Designing a nanobody against a TNase-like domain from Rhodospirillales

This site, on a TNase-like domain-containing protein from Rhodospirillales, poses a problem of mixed chemistry. It consists mostly of β-strands and their connecting loops, where polar backbone groups lie among charged and hydrophobic side chains. A nanobody (VHH) that covers such a surface has to compensate for the water it displaces. All structures and binding outcomes here come from computation, and none has been measured.

Target sequence: MIDGDTIEIHGTRIRLFGIDAPEGRQLCKDASGKDYRCGQKAAFALADHIGAGTVSCDARDIDRYGRTVAVCHLGAEDLNAWMVAQGWAVAYRHYSKDYVQQEDTAKSAKLGVWAGSFEWPWDWRHNN

Starting nanobody: QVQLVESGGGLVQAGDSLRLACAASGITNPIYIFGWFRQAPGKEREYIARILSSSGKTYYADSVKGRYTISRDNAKNTAYLQMNSLKPEDTANYYCAAVVQVRETGVTIIEQYWGQGTQVTVSS

Predicted structure:
Amino acid sequence: MIDGDTIEIHGTRIRLFGIDAPEGRQLCKDASGKDYRCGQKAAFALADHIGAGTVSCDARDIDRYGRTVAVCHLGAEDLNAWMVAQGWAVAYRHYSKDYVQQEDTAKSAKLGVWAGSFEWPWDWRHNN
Amino acid sequence: QVQLVESGGGLVQAGDSLRLACAASGITNPIYIFGWFRQAPGKEREYIARILSSSGKTYYADSVKGRYTISRDNAKNTAYLQMNSLKPEDTANYYCAAVVQVRETGVTIIEQYWGQGTQVTVSS
């Protein structure tokens, strides 16, 4: 487990397709306006959800950094969708609109990063 | 064991062409993606091109678009990189990557492999 949109399985680093999670050093603001390590929290949420379960990934691409890009499942559950639905990742619309509905749901329920305020992960990467 | 071996590199003059090959051996499962990357001394590895097995779709980095063509021969588990109009800036060690999917007991496991590289040197 490396961060909220990248996992390691059998020595292979896999980037979760169509989503973008806060970077490991990224801070967000909670509902009371206090800083918290939202990238770290996102990574822990995914790791805790997987637990000792077996993850199955279907490759979609290889990215500019040489990582396999995939949709991953825990049983029948789409983990990419789960991360967005919990508010620990945003839909990465530049690559796919598959997760926009999950994002809308998480935003309305004020889950994860939506409970406070945050910089979009791609903007944070550009500015830092 | 899966192994990727690049070949076809060498020393050429600016404006020349080269064709690289990436031969995969030990393959028992389909290769879903071939990719080419390069690394010049003191620089980060740079993405060059990729080809997706199911659609045959090809993609290229802007730095090589129009000059390089990626292709594959599925029967030989081999990818090719045709490099035309070579420039001194193309000098690098060229690496092949392959993404393989292994299905075991209802689970799909991704395995990604890299070759050891083939040197391309373009003199002016």

Residues are numbered sequentially along each chain, not by an antibody scheme. At the start, the binder's CDR3 runs along target residues Thr54 to Ala59 and reaches Thr68. CDR1 and CDR2 meet target Asp61 and Ile62, while framework residues Phe37, Tyr47 and Trp114 cover target Ile62, Arg64 and Gly66. Every substitution is in the binder, and each design is compared with the template, meaning the best design so far.

1. T108N/I110V. In CDR3, Thr108 hydrogen-bonds through its backbone to target Ser56 and Cys57 and rests against Cys57, while Ile110 contacts target Ile14, Cys57, Ala59 and Thr68. The modelled interaction gets stronger, and this becomes the template. Asn108 keeps the backbone bonds, Val110 touches only Cys57 and Thr68, and the backbone of binder Gln112 gains a hydrogen bond to target Thr12. The smaller valine may let the loop settle closer, though either substitution could be responsible.

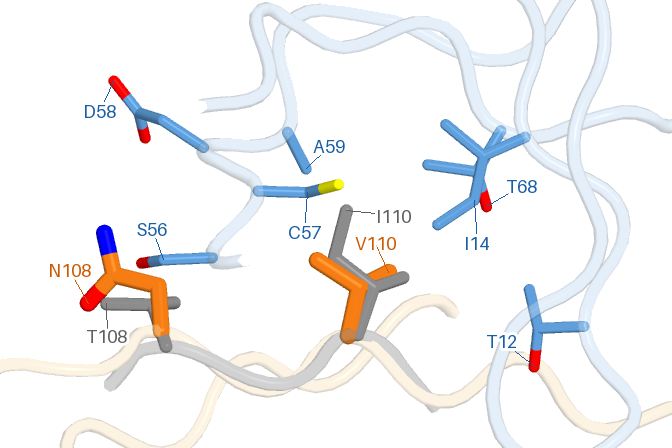
T108N/I110V near target Thr12, Ser56, Cys57 and Thr68, with old side chains in gray, new ones in orange and target residues in blue. These views use one predicted model apiece and draw its polar contacts as dashes; the discussion ignores those that don't recur across predictions.

2. L52E/V99S. Leu52 in CDR2 grazes target Arg60 and Asp61, and Val99 in CDR3 lies at the edge of target Ala59, Ile62 and Thr68. This design comes out far behind in the prediction and is dropped. The model cannot place it reliably, so there are no new contacts to read. Plausible causes are repulsion between Glu52 and target Asp61, or a polar serine beside hydrophobic Ile62.

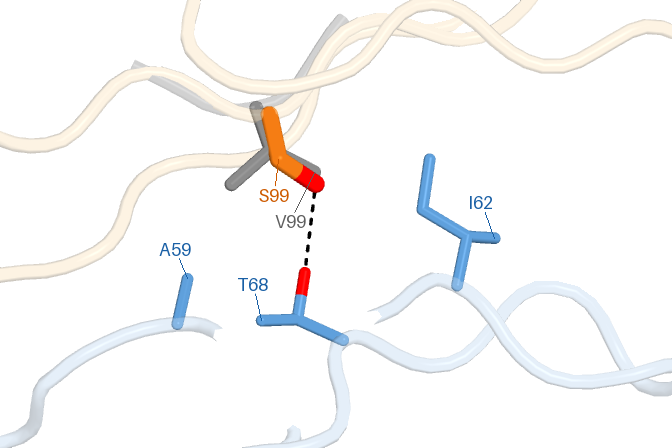
V99S with target Ala59, Ile62 and Thr68.

3. V102Y. Val102 in CDR3 makes no consistent contact with the target. The tyrosine version is a better predicted binder and is carried forward. Tyr102 makes no regular contact either, although binder Val110 now reaches target Ala59. An effect on loop shape is possible, but the contacts offer no direct explanation.

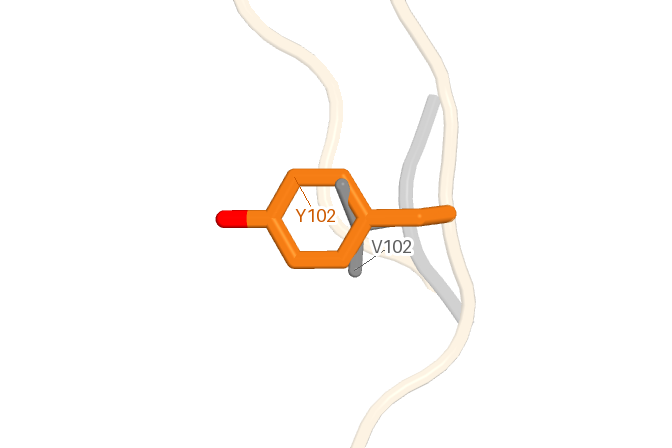
V102Y, with no target residue close enough to draw.

4. I33F/N108S. Ile33 in CDR1 lies against target Asp61 and Ile62, and Asn108 in this template hydrogen-bonds to target Ser56, Cys57 and Asp58. The pair is predicted to impair binding severely, so the template stays. Phe33 and Ser108 both keep their partners, and binder Tyr32 and Val110 even add contacts with target Ala59 and Ile14, respectively. The contacts do not explain the loss, though a ring at position 33 might cause strain.

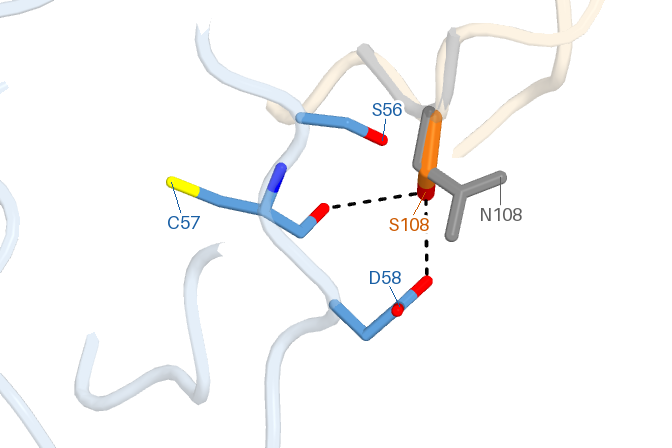
N108S with target Ser56, Cys57 and Asp58.

5. R50M/N108T. Arg50 in CDR2 sits against target Asp61 and Ile62 and forms a salt bridge with the aspartate. Asn108 bonds to the target strand from Ser56 to Asp58. The result is a much poorer predicted binder, which is not kept. No dependable binding geometry emerges. Methionine cannot form the salt bridge, a likely cost, but the threonine may contribute too.

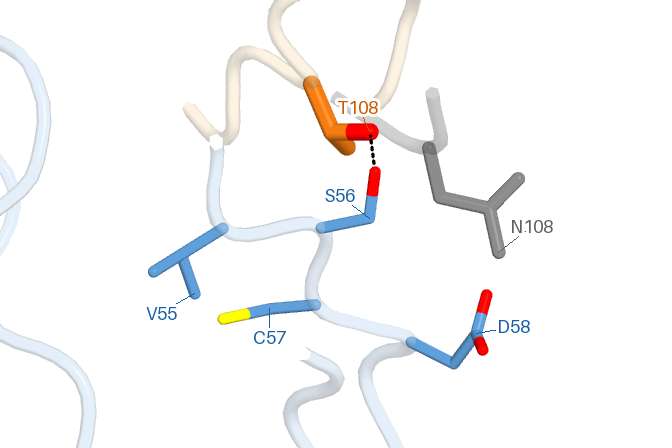
N108T beside target Val55, Ser56, Cys57 and Asp58.

6. Q101V. Gln101 in CDR3 touches target Asp58 and hydrogen-bonds to the backbone of Ala59. With valine, the modelled interaction gets weaker, and glutamine stays. Val101 only brushes Ala59, and binder Val110 loses its contact with that residue. The position probably needs a polar side chain long enough to reach the target's backbone.

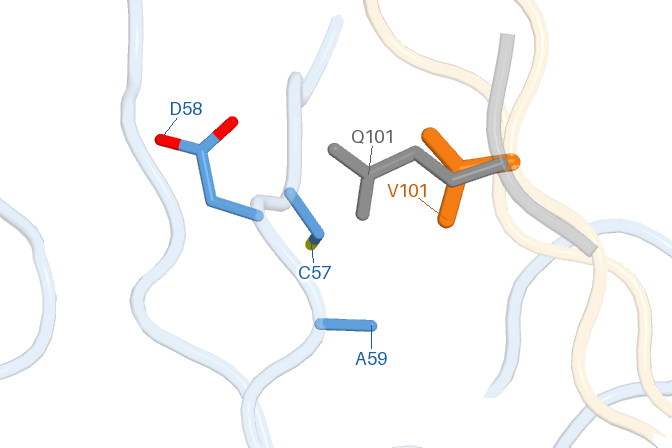
Q101V with target Cys57, Asp58 and Ala59.

7. Q112V. Gln112 in CDR3 hydrogen-bonds to the backbone of target Gly66 and Thr68, to the Thr68 side chain and, through its own backbone, to Thr12. Valine is predicted to impair binding greatly and is discarded. It makes only marginal contact, and binder Asn108 loses its backbone pairing with target Cys57. New contacts from binder Val99 to target Ile62 and from binder Val110 to target Thr12 do not compensate. The glutamine amide appears to anchor this stretch of CDR3.

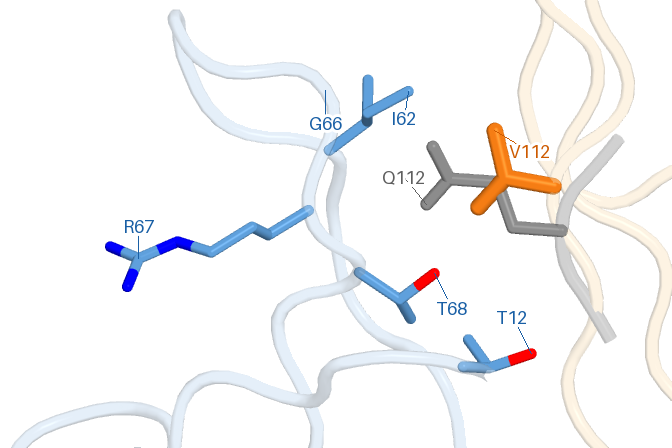
Q112V among target Thr12, Ile62, Gly66 and Thr68.

8. V110L/Q112E. Val110 nestles against target Cys57, Ala59 and Thr68, and Gln112 bonds to target Thr12, Gly66 and Thr68. In the prediction this design falls far behind the template, which is retained. Its placement on the target is uncertain. Glutamate has glutamine's shape but cannot donate hydrogen bonds to backbone carbonyls, and leucine may crowd its site, so either could be at fault.

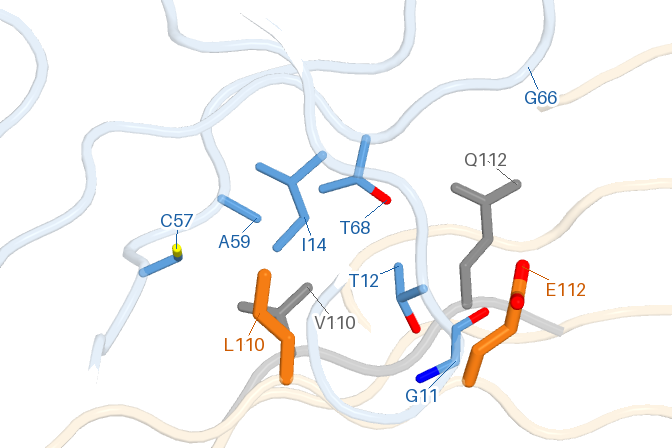
V110L/Q112E with target Thr12, Cys57, Ala59, Gly66 and Thr68.

9. P30A/L52F. Pro30 in CDR1 has no regular target partner, and Leu52 only skims target Arg60 and Asp61. Together the substitutions are predicted to improve binding, and both enter the template. Phe52 now lies against Asp61, while Ala30 still has no partner. Binder Tyr32 picks up target Ala59 and Arg60, and target Ile62 trades its contact with binder Ile33 for one with Val99. The larger ring plausibly fills out the interface, although removing the proline could also help CDR1 adjust.

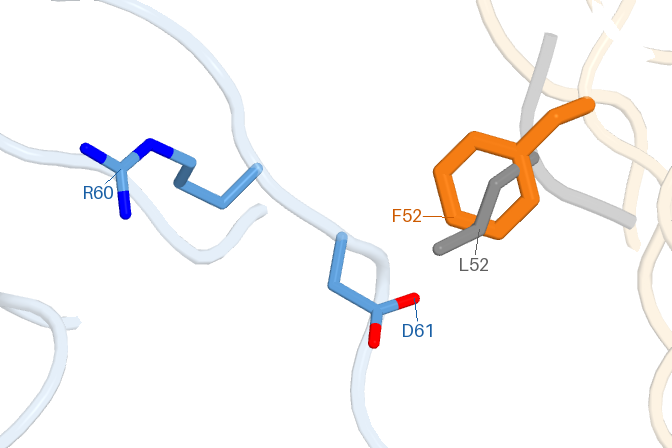
L52F beside target Arg60 and Asp61.

10. F34Y. Phe34 in CDR1 does not consistently touch the target. Predicted binding is essentially unchanged, and the template keeps phenylalanine. Tyr34 finds no target partner either, so its hydroxyl seems to add nothing to the interface.

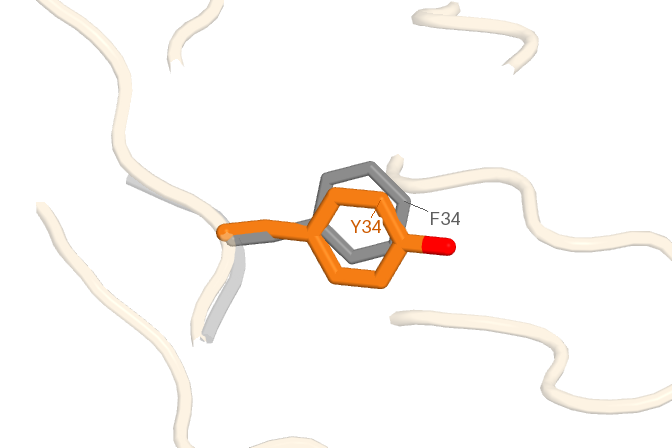
F34Y, with no target residue in drawing range.

11. N29D/Y32V. In CDR1, Asn29 has no lasting target contact, while Tyr32 rests on target Ala59 and Arg60. The design comes out about level in the prediction and is not adopted. Val32 scarcely reaches Ala59, and binder Gln101 and Asn108 lose some contact with target Ala59 and Cys57. This suggests that the packing of Tyr32 is dispensable, unless Asp29 offsets its loss.

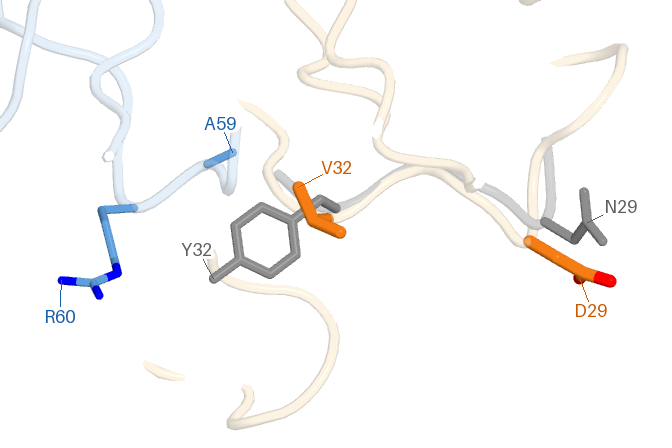
N29D/Y32V with target Ala59 and Arg60.

12. S53V/T105G. Neither Ser53 in CDR2 nor Thr105 in CDR3 engages the target steadily. The modelled interaction stays about the same, as does the template. Val53 and Gly105 also lack partners, which probably explains the tolerance.

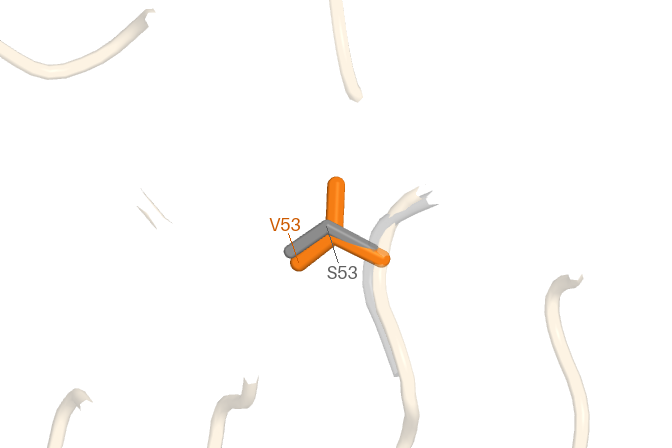
S53V, with no target residue near enough to show.

13. V99F/Q112H. Val99 now contacts target Ile62, and Gln112 holds its hydrogen bonds to target Thr12, Gly66 and Thr68. This is a poorer predicted binder and is set aside. Phe99 reaches Ile62 and Gly66, while His112 lies against Thr12, Arg67 and Thr68 and still bonds to Thr68. The hydrogen bonds to Gly66 and Thr12 disappear, as does the backbone pairing of binder Asn108 with target Cys57. Extra packing apparently fails to replace these polar links.

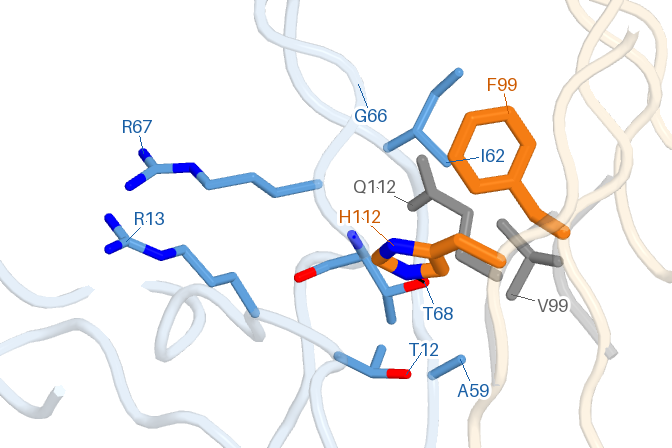
V99F/Q112H with target Thr12, Ile62, Gly66, Arg67 and Thr68.

14. R50L. Arg50 contacts target Ile62 and pairs its charge with target Asp61. The modelled interaction gets much weaker, so arginine stays. Leu50 keeps Ile62 but loses Asp61 entirely, and binder Tyr32, Gln101 and Asn108 each give up some packing. As a single substitution, this points to the salt bridge as a major contributor, consistent with the methionine in design 5.

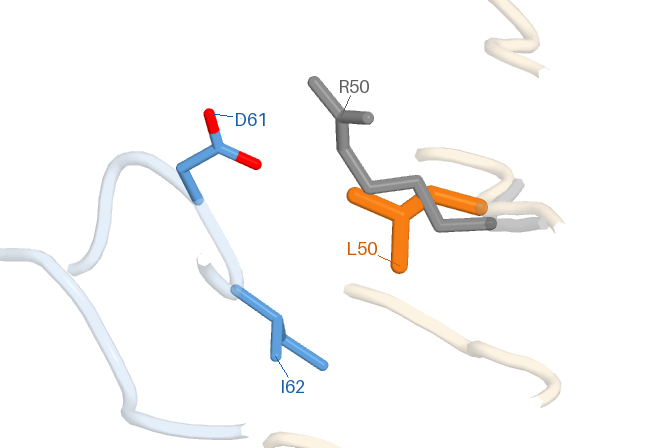
R50L with target Asp61 and Ile62.

15. N108T/V110I. This restores the starting residues where Asn108 bonds to target Ser56 and Cys57 and Val110 touches target Cys57, Ala59 and Thr68. It comes out behind in the prediction and is not kept. Ile110 regains target Ile14 and Thr108 bonds to target Asp58, but the backbone pairing with Cys57 is lost, along with the bond from binder Gln112 to target Thr12. That last bond appeared in design 1, supporting the idea that Asn108 and Val110 together seat the loop better.

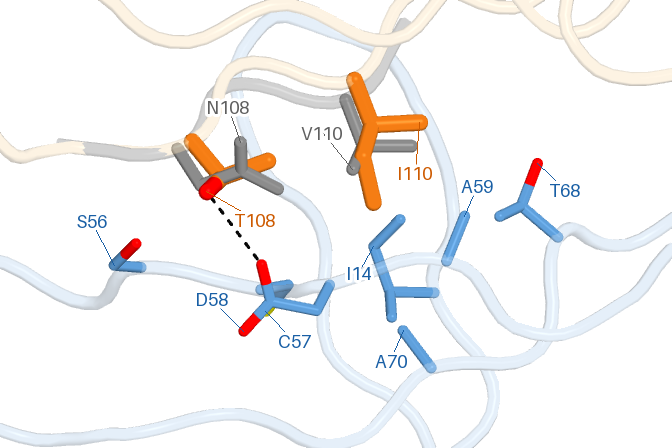
N108T/V110I with target Ile14, Ser56, Cys57, Asp58 and Thr68.

16. V107L/V110N. Val107 in CDR3 covers target Thr54 and Ser56, and Val110 sits on target Cys57, Ala59 and Thr68. The substitutions are predicted to impair binding sharply, and both valines remain. Leu107 keeps only Thr54. Asn110 hydrogen-bonds to target Thr12 and Cys57 but leaves Ala59 and Thr68. Binder Gln101 shifts its bond from Ala59 to Cys57, and binder Asn108 loses its backbone pairing. An amide at 110 may disrupt the loop's hydrogen-bond pattern, though the leucine's share is unknown.

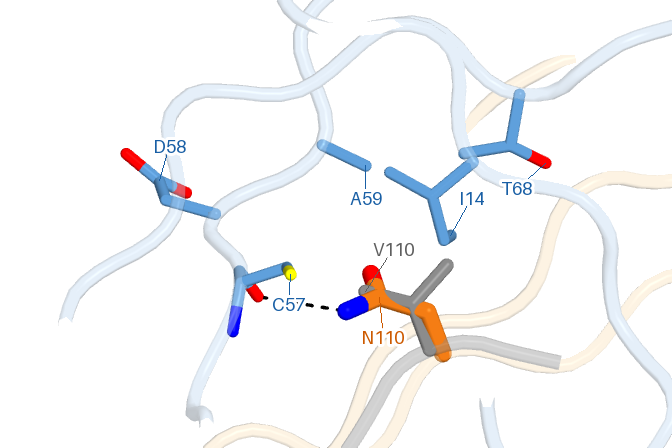
V110N with target Cys57, Ala59 and Thr68.

17. I33Y/V110T. Ile33 touches target Asp61, and Val110 contacts target Cys57, Ala59 and Thr68. The design is a far poorer predicted binder and is dropped. The model finds no convincing arrangement for the complex. Threonine puts a hydroxyl where valine offered a methyl group, and tyrosine repeats the aromatic bulk of design 4, so both are suspects.

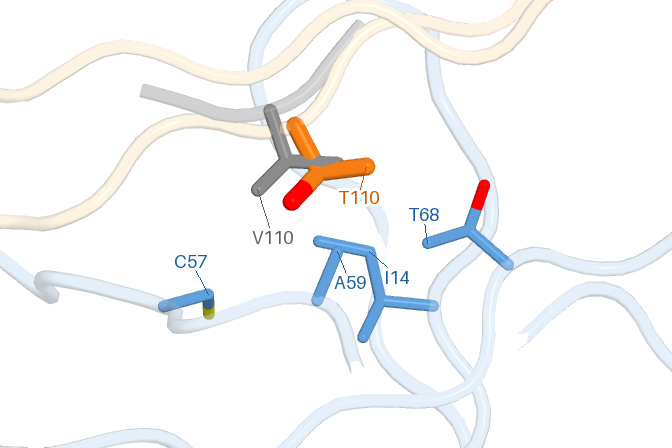
V110T laid onto the template's pose, with target Ile14, Cys57, Ala59 and Thr68.

The best design overall is design 9, which carries P30A/L52F/V102Y/T108N/I110V. It is a far better predicted binder than the starting nanobody, and its interface is modelled with confidence.

Final sequence: QVQLVESGGGLVQAGDSLRLACAASGITNAIYIFGWFRQAPGKEREYIARIFSSSGKTYYADSVKGRYTISRDNAKNTAYLQMNSLKPEDTANYYCAAVVQYRETGVNIVEQYWGQGTQVTVSS

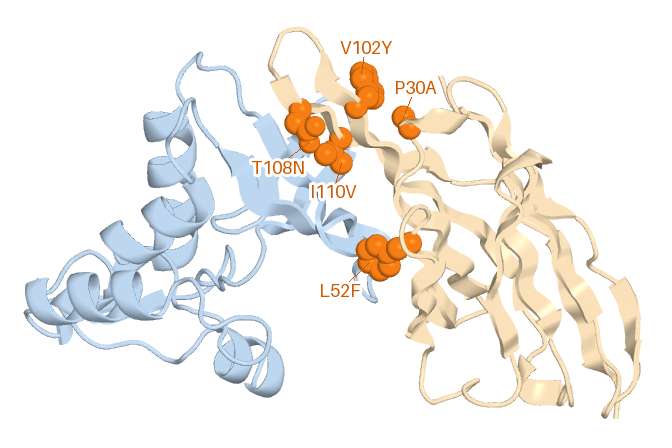
The whole final complex, with the target in pale blue, the binder in pale orange and side chains that differ from the start as orange spheres.

The predictions favor a binder with well-placed polar anchors. The clearest evidence, from single substitutions, supports a positive Arg50 opposite target Asp61, the Gln112 amide against target Gly66 and Thr68 and, to a lesser degree, Gln101 reaching the backbone of target Ala59. Along the target's Ser56 to Ala59 strand, the preferred combination is Asn108, paired through its backbone, with a small hydrophobic Val110. Phe52 against target Asp61 is favored together with Ala30, and Tyr102 helps without a steady contact. The framework contacts of Phe37, Tyr47 and Trp114 are still present in the final design, but their importance is untested.

The main thing to avoid is an aliphatic side chain at binder position 50, 101 or 112. Aromatics at 33, glutamate at 52 or 112, and larger or polar residues at 110 also look unfavorable, although they appear only in paired substitutions. In these predictions, added contacts do not make up for losing the salt bridge or the hydrogen bonds to the target's backbone.